# Shaping a minibinder against plasmid stabilization system protein

The target is plasmid stabilization system protein: MILWEEESLNDREKIFEFLYDFYPEAAERTDQIIEDKVENLLDHPLMGEQREGIRGRLLIIPEVSMIVSYWVEGSIIRIMRVLHQKQKFPAE

The starting minibinder is: SKEQYKLVRENFDKVEALLEQFKADPSLKEEVKKQIFPILIDVVENLTPKAKKAFGWSLVVISDDDMKAVLIEVFQQDPKIKNFFSNFFDIPN

Computed backbone of the complex, before any changes:
């Protein structure tokens, strides 16, 4: 089961709004790819990498330059943050 | 400003159209690269930081693997372009 924390939903909203002001198709495509890649965690919950100093796992989505921070709690996959891979966004 | 985004969108549409021409006819690769290069220089030199970020991020999103490969070749031609677009693309050293 995928459970989106409120902060991760806020991250998705900020990403969507930023891109939508410039190119609505890019905003829609980015959000769809994020959701699709996160859904793959249902079949492969441990595919995200672990990094020193970071709790949980990071799912890297290079297709749209995003990182998804998540935690596995039994059958629940908890999505904590959605951030740009190389920019301080939306956590600016 | 809205004027900045309008200018950004015009330049973005040109790059996208050129990439689509390459996809339709791969023999145009070098001609497409030559036309994209000055547009990317203009973007990096003349747009606000916010507009440049929107441009670079959107370019990653709309580009398939073949288009990304062509763009990376263009990025390699100039250090300013390479440095800026490395924030969005994985560019080999």

Every structure and binding outcome here comes from prediction, and none has been measured.

## Helix 3 and the binder's tail

Problem: What happens when a valine in the binder's helix 3 is trimmed by p.Val61Ala?

Solution: The swap is predicted to weaken binding. Val61 rests against the target's Ala26, Arg29 and Val64, and its backbone hydrogen-bonds to Arg29. With alanine, no reliable complex emerges, suggesting that this particular design depends on the valine's packing. The starting design remains the current lead.

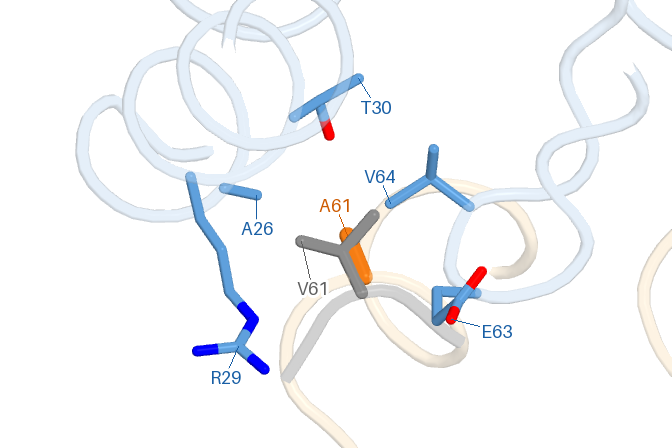
The swap p.Val61Ala, with the old side chain in gray, the new one in orange, and target residues including Ala26, Arg29 and Val64 in blue. Here and below, any dashes link polar atoms that lie close in one sampled model; a bond that most other predictions lack is treated as absent in the text.

Problem: How does the loop at the binder's tail respond to p.Phe89Glu?

Solution: This is predicted to be very harmful. The binder's Phe89 hydrogen-bonds through its backbone to target Lys86, whereas the variant cannot be placed with confidence. Glutamate has the same backbone, so that contact does not explain the loss.

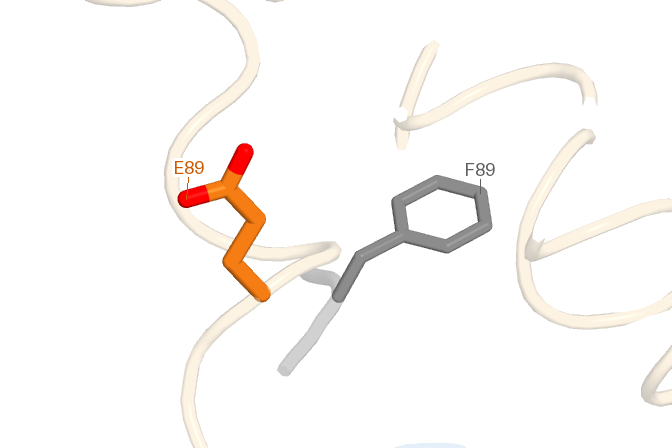
The swap p.Phe89Glu, with no target residue near enough to draw.

Problem: What does a long, positive side chain do in helix 3, as in p.Val61Arg?

Solution: It is predicted to weaken binding greatly. The valine's fit against target Ala26, Arg29 and Val64 gives way to an uncertain pose. Arginine may be too large for the site, and it would bring like charge toward Arg29.

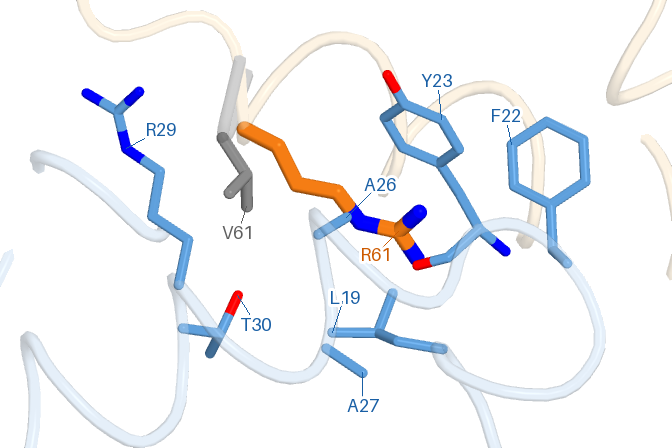
The p.Val61Arg variant laid onto the earlier design's pose, with target residues including Tyr23, Ala26, Arg29 and Thr30.

## Around the target's Phe18 and Phe22

Problem: What follows when helices 1 and 3 change together, in p.Tyr5Lys/p.Trp57Met?

Solution: The pair is predicted to be helpful, and it becomes the current lead. Binder Lys5 keeps the tyrosine's contact with target Phe22 and adds a salt bridge to Asp21. Binder Met57, slimmer and more flexible than tryptophan, still meets the target's Phe18, Leu19, His84 and Phe89, but gives up Ile15, Met66 and a hydrogen bond to the Val64 backbone. Nearby, target Tyr23 gains binder Val8 as a partner and loses binder Glu16. Neither swap can be credited alone.

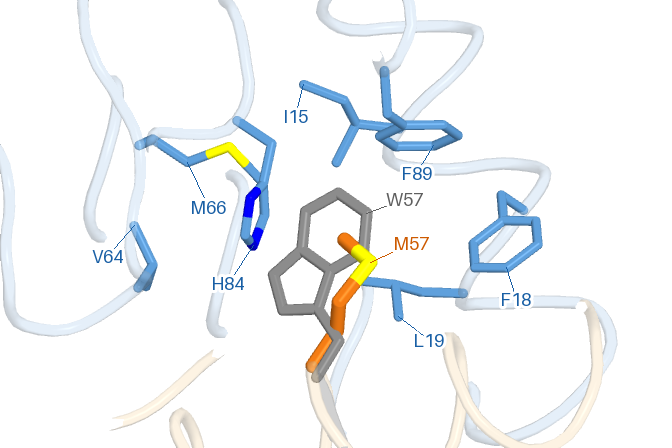
The swap p.Trp57Met among target residues including Phe18, Leu19, His84 and Phe89.

Problem: How does helix 3 fare with a new ring and a new acid, p.Lys53Tyr/p.Ile62Asp?

Solution: Together they are predicted to weaken binding. Binder Tyr53 retains target Phe18, reaches Gln87 and Phe89, and hydrogen-bonds to His84. Binder Asp62 forms a salt bridge with target Arg29, which the isoleucine only grazes. However, binder Val8 loses target Tyr23, and binder Met57 loses target His84. The new contacts may be worth less than those lost, though the blame cannot be divided between the swaps.

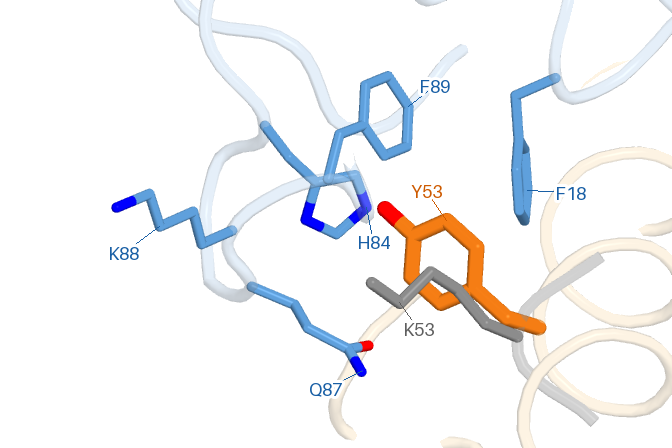
The swap p.Lys53Tyr beside the target's Phe18, His84, Gln87 and Phe89.

Problem: What about an acid in place of a helix 3 alanine, p.Ala54Asp?

Solution: The change is predicted to be very harmful. Binder Ala54 nestles against target Phe18 and Phe22, and the aspartate variant finds no dependable pose. A carboxylate there would probably have to shed water without gaining a polar partner.

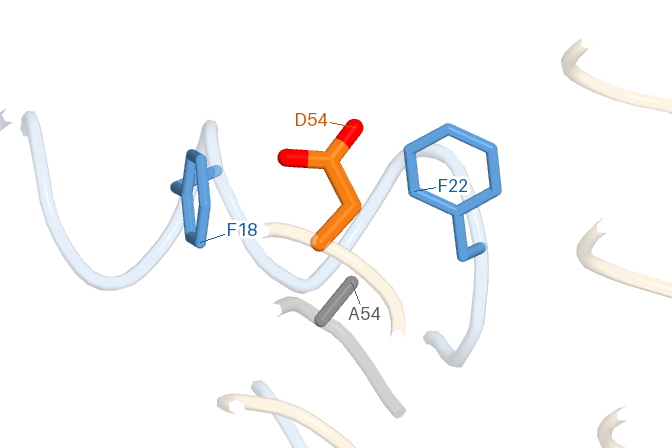
The swap p.Ala54Asp next to the target's Phe18 and Phe22.

Problem: What comes of p.Ser1Asn/p.Lys53Glu, which alters the binder's first residue and reverses a charge in helix 3?

Solution: This round's swaps are predicted to be harmful. Binder position 1 has no lasting contact with the target in either form. Binder Glu53 stays on target Phe18 and adds a hydrogen bond to Gln87, but the binder's Lys50, Met57 and Ser86 lose contacts with the target's Phe22, Phe89 and Lys86, respectively. Location makes the charge reversal the likelier cause, although it is not tested alone.

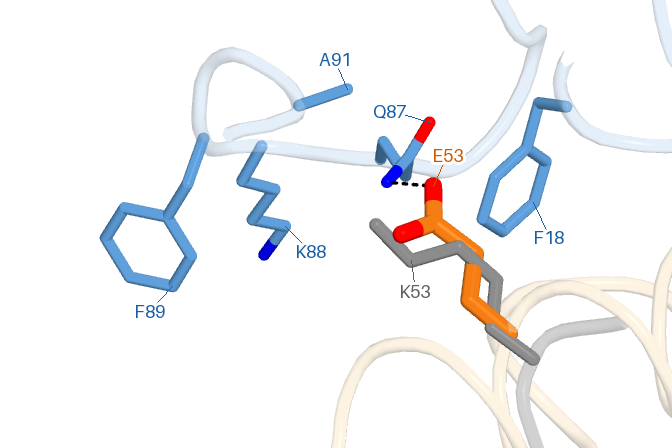
The swap p.Lys53Glu with target residues including Phe18, Gln87 and Phe89.

## From the target's Tyr23 across to Val64

Problem: What happens when a ring in helix 1 becomes a flexible chain, through p.Phe12Met?

Solution: The swap is predicted to strengthen binding greatly, and it joins the current lead. Binder Met12 lies against target Tyr23, as the phenylalanine does. The difference appears around it: binder Asp13 and Glu16 now hydrogen-bond to Tyr23, while binder Val8 lets go. Methionine may allow the tyrosine to settle among these polar partners, apparently outweighing the approach of Glu16 to the target's like-charged Glu25.

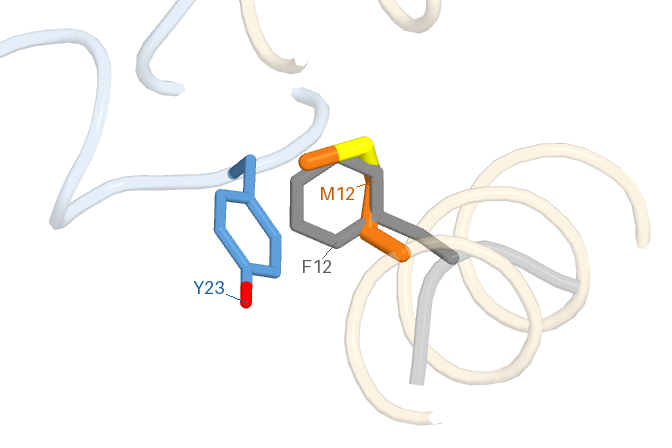
The swap p.Phe12Met beside the target's Tyr23.

Problem: How does the design take p.Met12Val/p.Val61Asn, with a branched residue in helix 1 and an amide in helix 3?

Solution: The combination is predicted to be very harmful. Binder Val12 still touches target Tyr23, but binder Glu16 loses its hydrogen bond there. Binder Asn61 hydrogen-bonds to the target's Thr30 and Ala26 backbone while losing Val64, and the tail's backbone bond to target Lys86 also goes. The new bonds may not repay the cost of burying an amide, but either swap could be responsible.

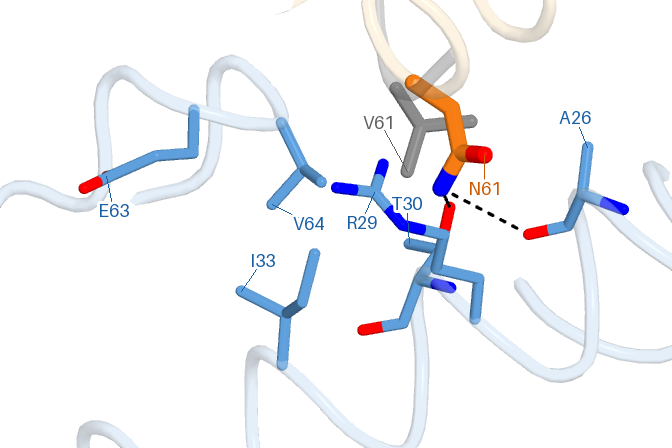
The swap p.Val61Asn among target residues including Ala26, Arg29, Thr30 and Val64.

Problem: What does p.Val61Ala do in a binder that now carries Lys5, Met12 and Met57?

Solution: Here it is predicted to be helpful, and it is carried into the current lead. Of the valine's target partners, Ala26, Arg29, Thr30 and Val64, alanine keeps just Ala26. Elsewhere, binder Lys53 reaches target Gln87, binder Ile62 meets target Glu25, and binder Lys68 hydrogen-bonds to the backbone of target Glu63. The binder's Phe89 and Asp90 release target Lys86. A smaller side chain may let this version of the binder seat differently. The contrast with the first round shows how much a swap depends on its surroundings.

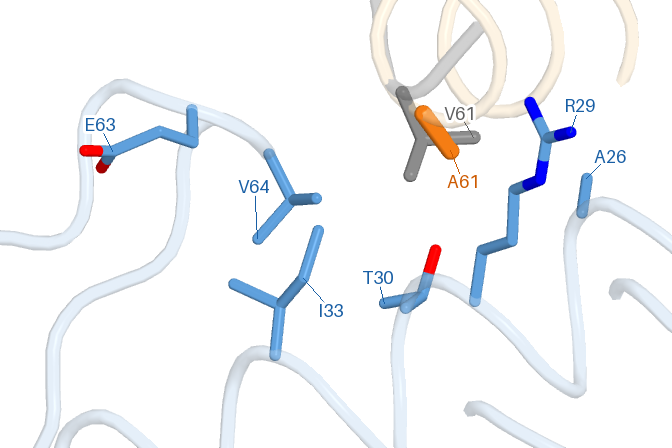
The swap p.Val61Ala with target residues including Ala26, Arg29, Thr30 and Val64.

Problem: What is the effect of a polar residue next door in helix 3, p.Ile62Gln?

Solution: It is predicted to be harmless, leaving the current lead in place. Binder Ile62 contacts target Glu25, Ala26 and Arg29, and glutamine trades Arg29 for Tyr23. Binder Glu16 also leans onto Tyr23, while binder Ala61 leaves Ala26. The gains and losses seem to cancel.

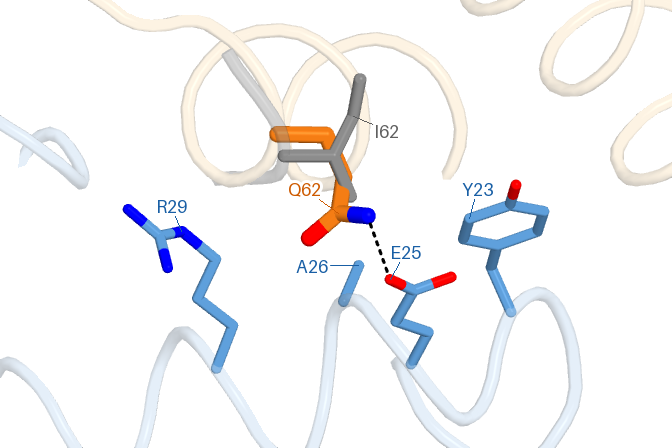
The swap p.Ile62Gln near the target's Tyr23, Glu25, Ala26 and Arg29.

Problem: And if an acid in helix 1 becomes a ring, as in p.Asp13His?

Solution: This is predicted to be neutral, and it is not kept. Binder His13 preserves the hydrogen bond to target Tyr23 and adds packing against it, while binder Arg9 bonds to the backbone of target Asp21 and Phe22. Extra contacts need not improve a design.

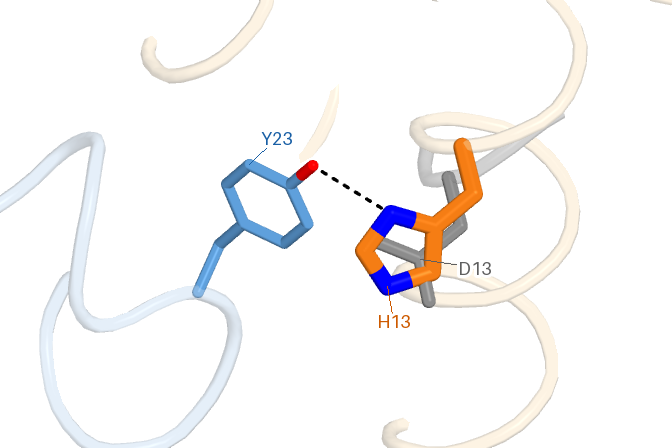
The swap p.Asp13His beside the target's Tyr23.

Problem: What does a positive charge bring to helix 3 in p.Val60Lys?

Solution: It is predicted to weaken binding sharply. Binder Val60 makes a nonpolar contact with target Val64. Lysine keeps it, reaches target Glu63 and hydrogen-bonds to the Pro62 backbone. Binder Glu16 gains a salt bridge to target Arg29, yet binder Ile62 and Phe88 lose target Glu25 and His84, respectively. The contacts do not readily explain so large a drop, though partly burying a charge may contribute.

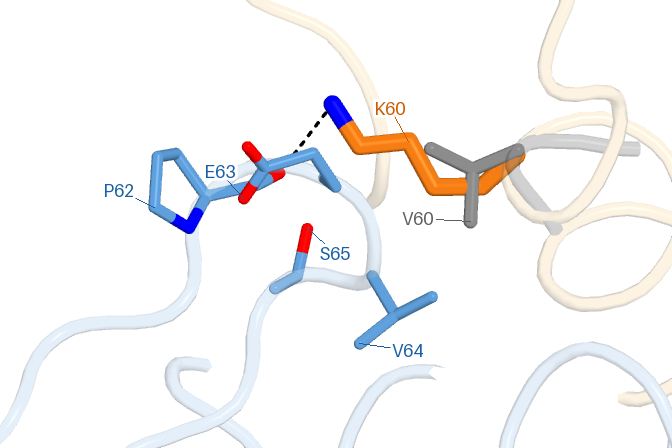
The swap p.Val60Lys alongside the target's Pro62, Glu63, Val64 and Ser65.

Problem: How does a broad aromatic side chain fare in helix 3, with p.Ala61Trp?

Solution: The swap is predicted to be very harmful. Binder Ala61 sits against target Ala26, whereas tryptophan yields no trustworthy complex. Taken with the arginine result, this suggests that the site has little room to spare.

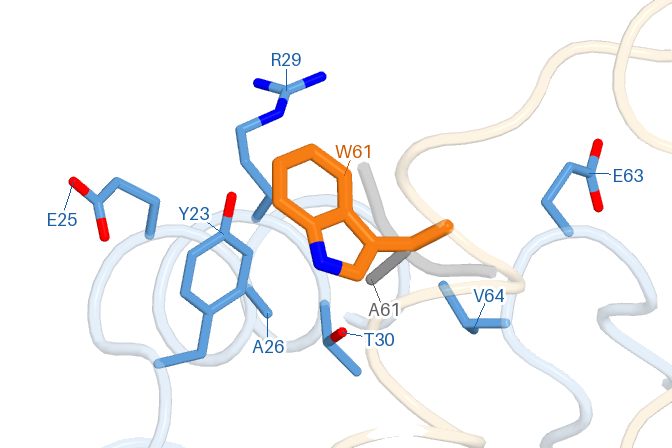
The swap p.Ala61Trp among target residues including Ala26, Arg29, Thr30 and Val64.

## The rim of the target's aromatic patch

Problem: What happens when lysines in helices 1 and 3 give way to uncharged residues, in p.Lys5Gln/p.Lys53Thr?

Solution: The pair is predicted to be harmless, and the current lead stands. Binder Gln5 still touches target Asp21 and Phe22, without the salt bridge, and binder Thr53 retains target Phe18 and Gln87. Packing may therefore matter more than positive charge at these positions.

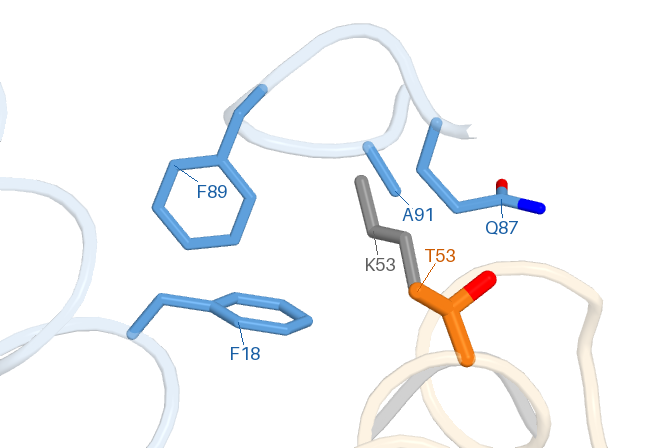
The swap p.Lys53Thr with the target's Phe18, Gln87, Phe89 and Ala91.

Problem: What do leucine in helix 1 and methionine in helix 3 contribute, in p.Arg9Leu/p.Ala51Met?

Solution: They are predicted to weaken binding greatly. Binder Arg9 only brushes target Phe22 and Tyr23, and binder Ala51 scarcely reaches Phe22. Now Leu9 presses on Tyr23 and Met51 on Phe22, while binder Val8 loses its hold on Phe22. Crowding around these rings is plausible, but the swaps cannot be judged separately.

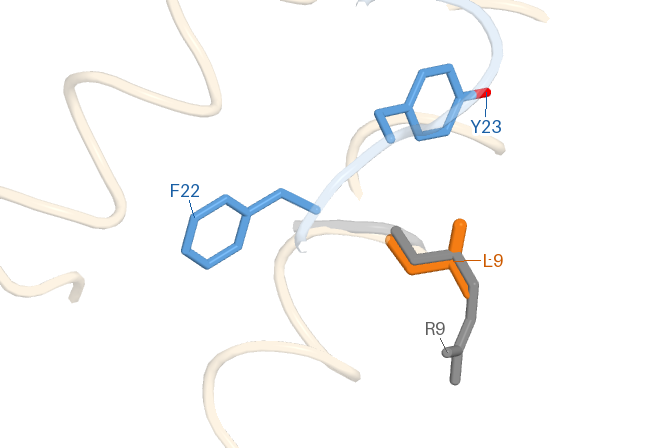
The swap p.Arg9Leu near the target's Phe22 and Tyr23.

## The whole interface

The best design overall carries p.Tyr5Lys/p.Phe12Met/p.Trp57Met/p.Val61Ala and is predicted to bind far better than the start, with a confidently modelled interface.

Its sequence is: SKEQKKLVRENMDKVEALLEQFKADPSLKEEVKKQIFPILIDVVENLTPKAKKAFGMSLVAISDDDMKAVLIEVFQQDPKIKNFFSNFFDIPN

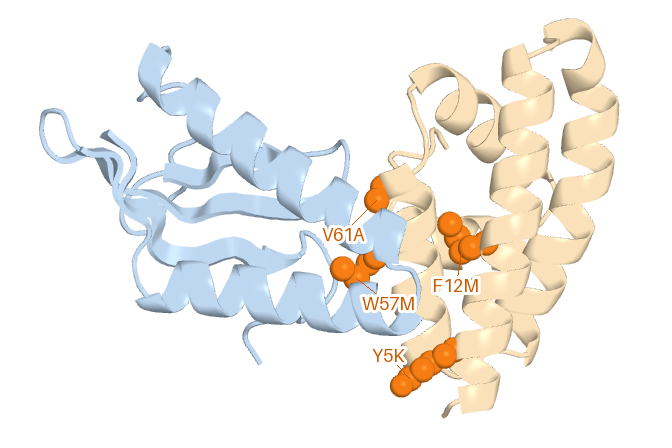
The final complex, with the target in pale blue, the binder in pale orange, and side chains that differ from the start as orange spheres.

The predictions favor a binder that covers the target's Phe18, Phe22 and Tyr23 without crowding them. In helix 3, that means a small, nonpolar Ala54 and a hydrophobic residue at 57, where methionine is favored jointly with Lys5. In helix 1, it means Val8 against target Phe22 and a flexible Met12 against target Tyr23, with hydrogen-bonding partners at 13 and 16. Farther along, the predictions favor a nonpolar Val60 against target Val64 and a small residue at 61, with alanine preferred to valine once the other retained swaps are present. Binder Ser86 and Phe88 add backbone hydrogen bonds to target Lys86 and Ser65, though neither is varied.

The binder is predicted to tolerate glutamine at 62, histidine at 13, and glutamine at 5 paired with threonine at 53. The predictions argue against aspartate at 54, lysine at 60, bulky side chains at 61 and glutamate at 89. They also disfavor the binder pairs Tyr53 with Asp62, Asn1 with Glu53, Val12 with Asn61, and Leu9 with Met51, even though each pair makes new contacts.